# A minibinder against Heimdallarchaeum NAD(P)H-dependent oxidoreductase subunit E

A phenylalanine on a target helix, with a tyrosine beside it, marks this site on NAD(P)H-dependent oxidoreductase subunit E from Heimdallarchaeum. A 65-residue minibinder is modelled against it. None of these binders has been made or assayed, and all structures and outcomes are computed.

Target sequence: MNADFNIDSILARYNFDSSALIQILSDAQDKYGYLPREVLEDISQKIEVPLSKMWGVISFYALFKLKPPAKYNITVCQGTACHVSGAKRNLDYIESKLNLKAGEHSPDGKYSLETVACIGSCALAPTIVINGKVYGRNTVKTIDKLLSGLEEGEKNE

Starting binder: SRYEFERLDREIFNFILDNLDKERLSEDDLARLRELYEAWRNSAELRRRFPKFRDFYERKIAAAQ

Structure prediction before any mutation:
């Protein structure tokens, strides 16, 4: 078990009661930003819910994150306005540049990539969101510059 | 209402948790499942929260036959 993961206070808040599993998992995710495997294993043992059962119910519920947030979380808008403005070309470039498919986390934990149907900002089409910051009117060239800037930031840490 | 959504969110989660590994559901549980499924179908927010609930529903209904 990772010594940095301690959920006993969360479990005690709910009297180690398996009927509060959704609240326990929510509080754990708020604490760590995701649900580490070691935490799920510890919860499973202490409230006596089999790990496979916990994995099963979590798979039907979209709120819980099973992987640590990537350092750079990239969202490509695929809405109608962005599509006609070249969003598919931009997505294809990002996937090729990062060797990463939409819906995935890169193995090194540096990038995550996803798509959404609409951000609601047609005037900025085609848009990309990186860690909550919106970038509009993107081309392959501006995206390449953005991604290269993230790599330079990584070196300077 | 917001209260009704939160109640259904917890109830669907706990229903799945309680029944995921059961081969067959009781008639009372099947009736409850049908009610939860109709609520899920009628709520875009519940569908976003439980994107695979239709799969769960279909498996349990099929096993009842």
């Amino acid at each position: 078990m990772n010594a940095d993961f301690n959920i006993d206070s969360i479990l005690a808040r709910y009297n180690f009661d398996s009927s509060a599993l959704i609240q326990i998992l929510s509080d754990a995710q708020d604490k760590y930003g995701y649900l580490p495997r070691e935490v799920l294993e510890d919860i499973s043992q202490k409230i006596e819910v089999p790990l496979s059962k916990m994995w099963g119910v979590i798979s039907f519920y979209a709120l819980f994150k099973l992987k640590p947030p990537a350092k750079y979380n990239i969202t490509v808008c695929q809405g109608t306005a962005c599509h006609v403005s070249g969003a598919k070309r931009n997505l294809d470039y990002i996937e090729s540049k990062l060797n990463l498919k939409a819906g995935e986390h890169s193995p090194d934990g540096k990038y995550s990539l996803e798509t959404v149907a609409c951000i609601g900002s047609c005037a900025l089409a085609p848009t990309i969101v990186i860690n909550g910051k919106v970038y509009g009117r993107n081309t392959v060239k501006t995206i390449d510059k953005l991604l290269s800037g993230l790599e330079e930031g990584e070196k300077n840490e | 209402s917001r209260y009704e959504f939160e109640r259904l969110d917890r109830e669907i989660f706990n229903f799945i948790l309680d029944n995921l590994d059961k081969e067959r559901l009781s008639e009372d549980d099947l009736a409850r499942l049908r009610e939860l499924y109709e609520a899920w179908r009628n709520s875009a927010e519940l569908r976003r929260r439980f994107p695979k609930f239709r799969d769960f529903y279909e498996r349990k209904i099929a096993a009842a036959q």

Each mutant is built on the current lead, the best design so far, and compared with it. Swaps are always in the binder.

## Helix 1 and the Tyr61 contacts

The first mutant carries Arg10Gln in helix 1, where the arginine only grazes target Ile22 and Gln23. It ranks far higher and becomes the current lead. Gln10 rests on Ile22 and hydrogen-bonds to Gln23 and the backbone of target Ser19. A shorter, neutral side chain that both donates and accepts hydrogen bonds seems to suit this polar edge.

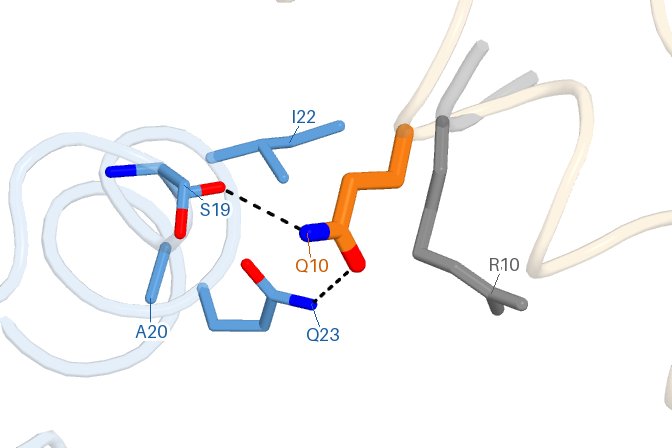
Arg10Gln near target Ser19, Ile22 and Gln23, with the old side chain gray, the new one orange and target residues blue. Dashes in these pictures mark polar contacts in a single prediction; only those that persist from model to model count as bonds in the text.

Ile16Val shortens a helix 1 side chain lying against target Val57 and Phe60. The mutant ranks far lower. Valine keeps both partners, but with one carbon fewer it probably fills the space less snugly.

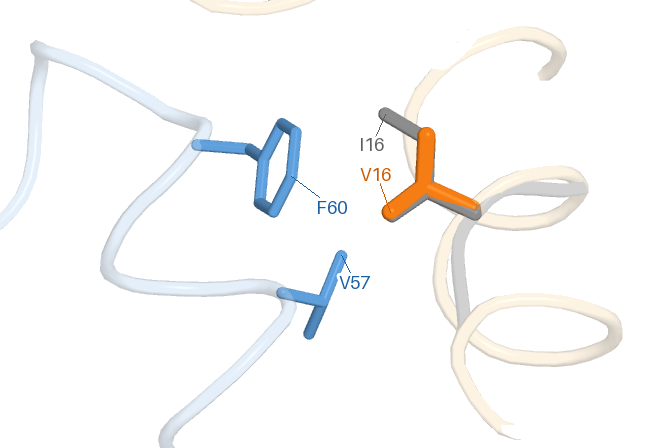
Ile16Val beside target Val57 and Phe60.

In helix 3, Arg49 hydrogen-bonds to target Tyr61, leans on Tyr61 and Leu63, and makes a backbone-to-backbone hydrogen bond with Ala62. With Arg49Gln, the design ranks lower. The binder docks differently, leaving Gln49 just brushing target Pro50, Ser52 and Lys53. Arginine's reach may help hold the original placement.

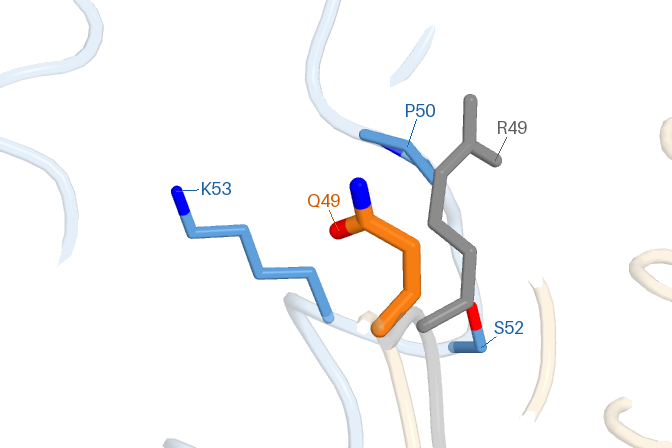
Arg49Gln near target Pro50, Ser52 and Lys53, with the old binder overlaid on the new pose.

Asp9Ser replaces a helix 1 residue that also touches and hydrogen-bonds to target Tyr61. This mutant ranks lower. Ser9 loses the tyrosine and only skims target Ile22, apparently gaining nothing in exchange.

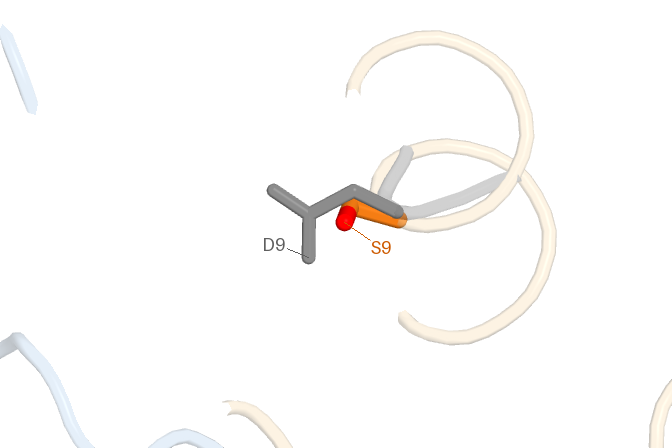
Asp9Ser, with the old binder overlaid on the new pose and no target residue near enough to draw.

## Around target Phe60 and Tyr61

Arg59Ile alters a helix 4 residue that makes only glancing contact with target Phe60. The result ranks far lower, and no reliable pose emerges. So light a contact does not explain the drop.

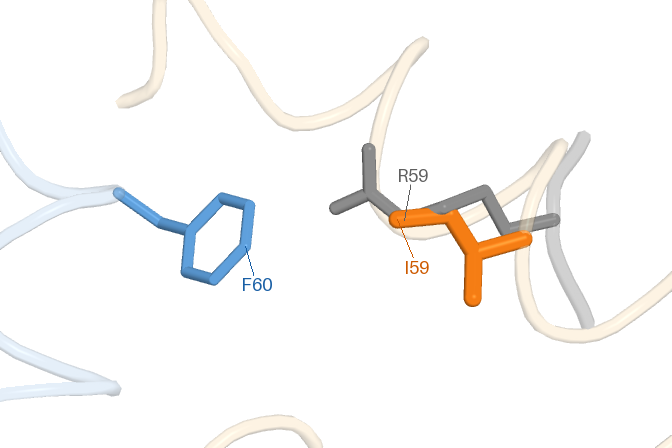
Arg59Ile beside target Phe60.

Lys52, in a binder loop, lies against target Phe60. Swapping it in Lys52Val gives a lower rank. Valine still meets the ring, so a hydrophobic contact alone appears insufficient, and lysine's length or charge may matter.

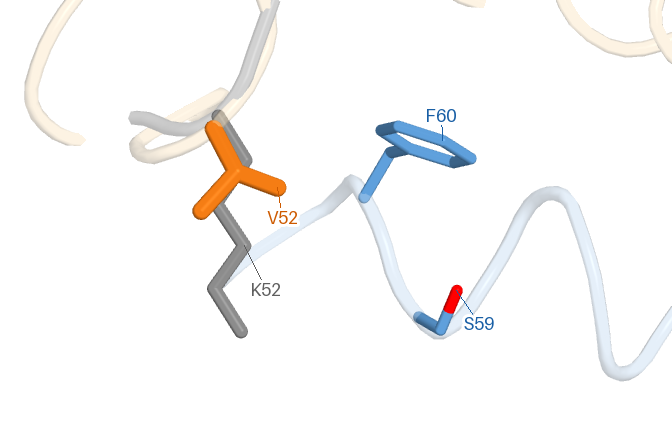
Lys52Val near target Ser59 and Phe60.

Arg49Glu reverses the charge of the residue that engages target Tyr61, Ala62 and Leu63. It ranks below the current lead. The binder again shifts, with Glu49 hardly reaching target Ser52 and Lys53. Since neutral glutamine also moves the pose, losing arginine is a likelier cause than adding negative charge.

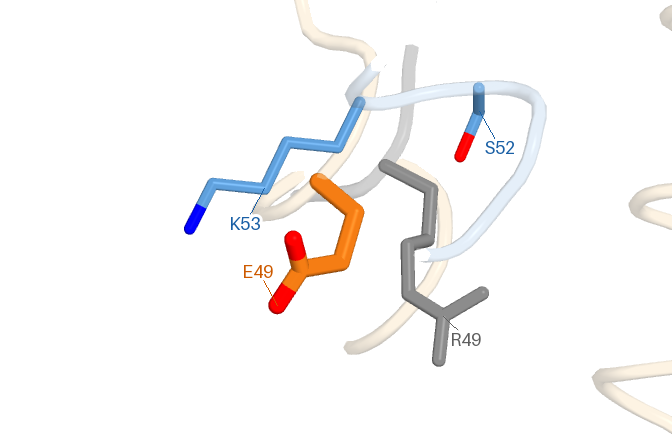
Arg49Glu near target Ser52 and Lys53, with the old binder overlaid on the new pose.

Phe56Met removes an aromatic ring in helix 4 that sits against target Phe60. The rank is essentially unchanged, and the current lead keeps Phe56. Methionine holds the same contact, suggesting that a ring is optional here.

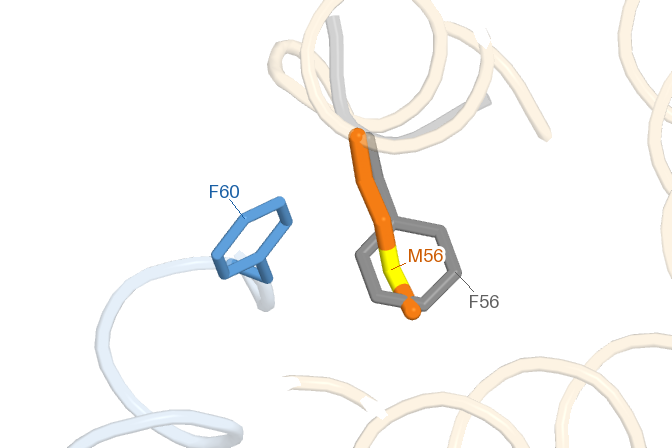
Phe56Met beside target Phe60.

## The Lys53 side and the Ala62 edge

Asp18Ser changes a helix 1 residue at the fringe of target Lys53. The mutant ranks about level with the current lead and is not kept. Serine's contact is equally faint, so any attraction between aspartate and lysine probably adds little.

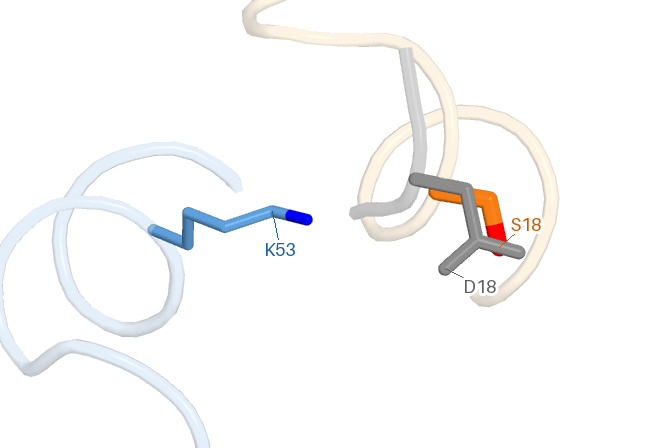
Asp18Ser beside target Lys53.

Next door, Leu17 nestles against target Leu21, Lys53 and Val57. Leu17Gln ranks far lower. The model cannot place this binder with confidence, plausibly because a polar amide fits poorly among nonpolar side chains and the hydrocarbon stem of a lysine.

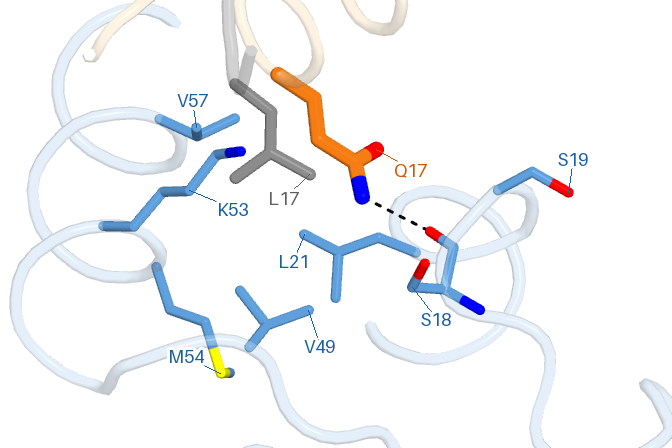
Leu17Gln among target residues including Leu21, Lys53 and Val57.

Pro51Tyr puts a large aromatic in place of the loop proline that touches target Ala62. A far lower rank follows, with no dependable pose. Proline may hold the loop in shape, or tyrosine may be too bulky.

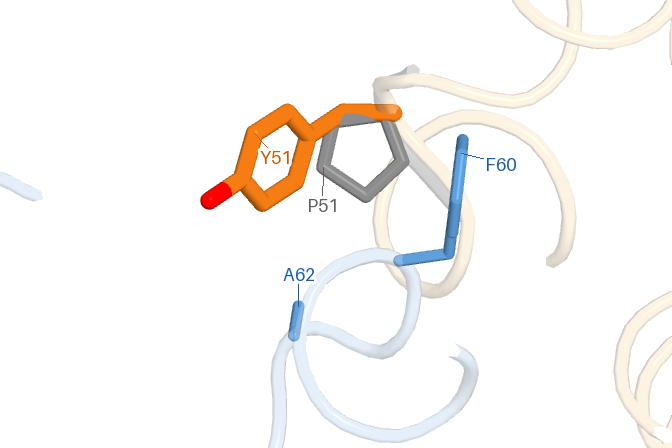
Pro51Tyr near target Phe60 and Ala62, with the mutant overlaid on the earlier design's pose.

## The start of helix 1 and the Phe60 flank

Phe5Leu and Gln10Arg come together in helix 1. Phe5 has no consistent target partner, while Gln10 engages target Ser19, Ile22 and Gln23. The double mutant ranks lower. It docks differently, with Arg10 against target Leu51 and Leu5 still lacking a steady contact. Losing the Gln10 hydrogen bonds would fit the first mutant's result, though Phe5Leu may contribute.

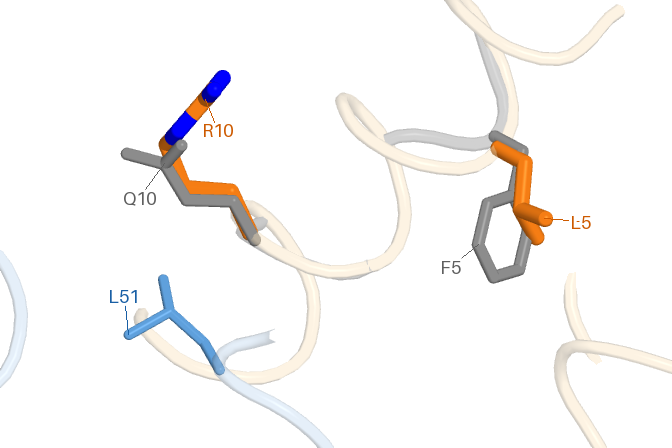
Gln10Arg and Phe5Leu, with target Leu51 drawn and the old binder overlaid on the new pose.

Lys52Gln offers a neutral amide in place of the lysine resting on target Phe60. This design ranks far lower. Like valine, glutamine keeps the ring contact, so the contacts leave the drop unexplained. Both replacements are shorter and uncharged, which points tentatively to lysine's reach or charge.

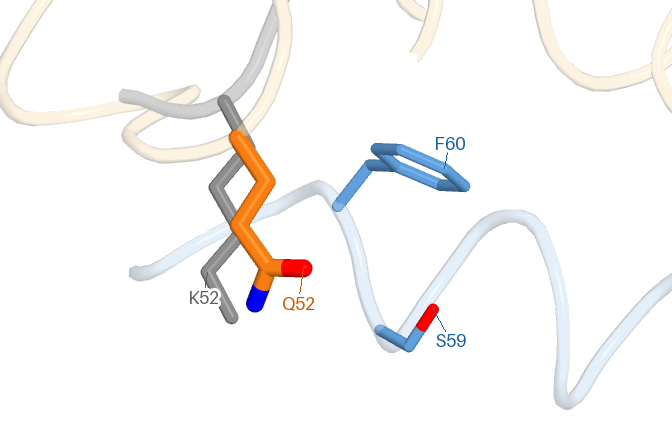
Lys52Gln near target Ser59 and Phe60.

Phe56Leu tries a branched aliphatic side chain where phenylalanine meets target Phe60. It ranks higher and takes over as the current lead. Leu56 keeps that same partner. Given that methionine only matches phenylalanine, the gain may come from leucine's compact shape.

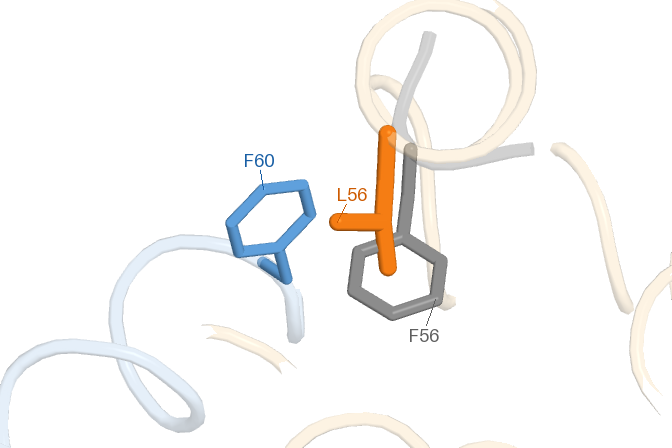
Phe56Leu beside target Phe60.

Another mutant pairs Phe5Leu with Asp9Ala. Phe5 makes no regular target contact, and Asp9 touches and hydrogen-bonds to target Tyr61. The pair ranks higher, and both swaps enter the current lead. Leu5 still has no steady partner, Ala9 grazes target Ile22, and binder Asn14 gains contact with target Ser19. The Asp9 hydrogen bond is therefore dispensable in this background. Alanine favors helices more than serine does, which might explain the contrast with Asp9Ser, but neither swap is tried alone and neither can take the credit.

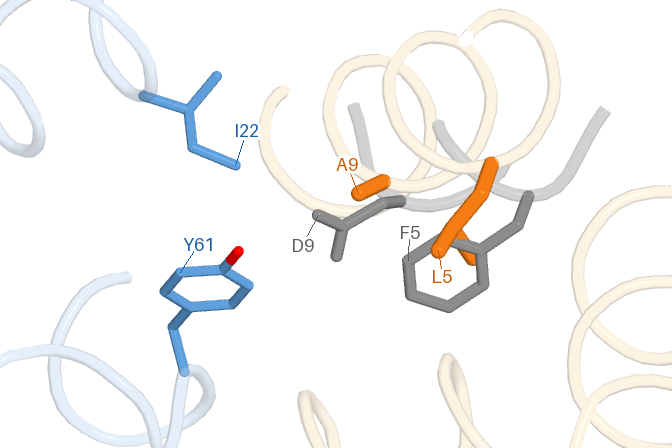
Asp9Ala and Phe5Leu, with target Ile22 and Tyr61 drawn.

## The Leu21 patch and the aromatic pair

Leu17Ile rearranges the side chain that sits among target Leu21, Lys53 and Val57. The mutant ranks far below the current lead, and its pose is uncertain. Isoleucine is just as large and nonpolar but branches closer to the backbone. Together with Leu17Gln, this suggests that the patch needs leucine's shape as well as its nonpolar character.

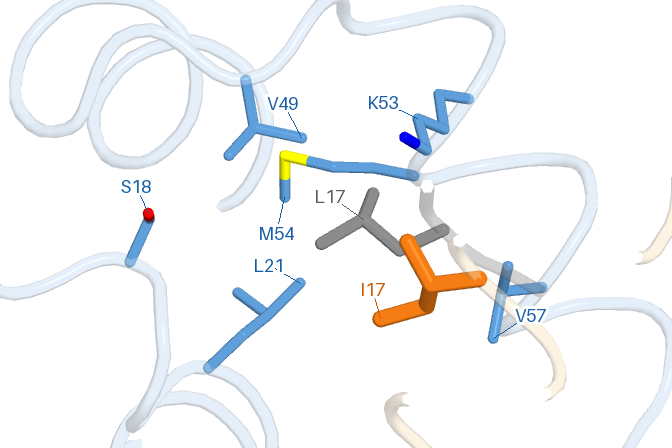
Leu17Ile among target residues including Leu21, Lys53 and Val57.

Phe50His changes a loop residue that now contacts both target Phe60 and Tyr61. It ranks far lower, without a convincing pose. Histidine's smaller, more polar ring is probably a poor partner for these aromatics.

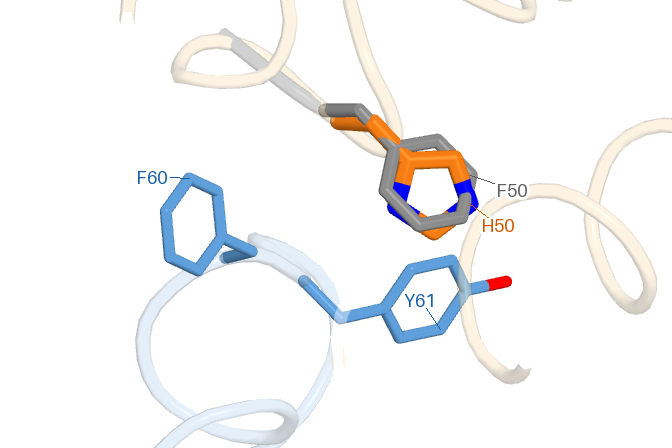
Phe50His near target Phe60 and Tyr61, with the mutant overlaid on the earlier design's pose.

## What the target wants

The best design carries Phe5Leu, Asp9Ala, Arg10Gln and Phe56Leu. It ranks far higher than the start, and its predicted interface is confident.

Final binder: SRYELERLAQEIFNFILDNLDKERLSEDDLARLRELYEAWRNSAELRRRFPKFRDLYERKIAAAQ

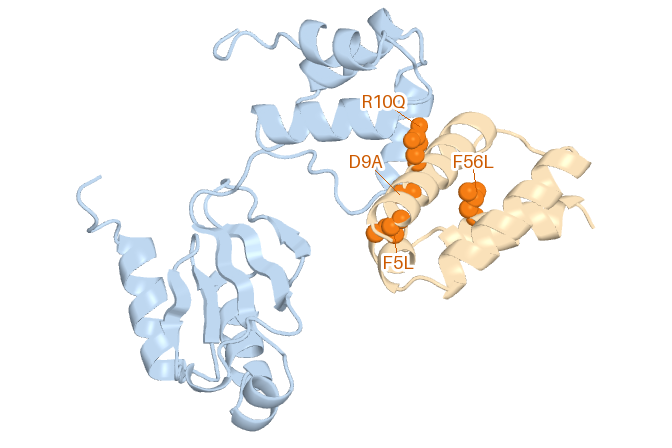
The final complex, with the target pale blue, the binder pale orange and side chains that differ from the start as orange spheres.

The predictions favor a closely fitted nonpolar center. Binder Ile16, Leu20, Phe50 and Leu56 gather around target Phe60, while Leu17 covers target Leu21 and Val57. Binder Phe13 spans target Leu21, Ile22, Val57, Tyr61 and Phe64, although neither it nor Leu20 is varied here.

At the rim, the predictions favor polar side chains that reach specific partners. Binder Gln10 and Asn14 hydrogen-bond to the backbone of target Ser19, and Gln10 also bonds to Gln23. Arg49 holds target Tyr61, Pro51 meets target Ala62, and Lys52 lies along target Phe60 while bonding to the Ser59 backbone in the final model. Binder position 18 accepts serine, and position 9 accepts alanine alongside Leu5.

The swaps to avoid, by these predictions, are those that shrink Ile16, reshape Leu17, add polarity at 17 or 50, shorten Arg49 or Lys52, or put tyrosine at 51. Serine at 9, arginine at 10 and isoleucine at 59 are also disfavored, the last despite how little that position touches the target.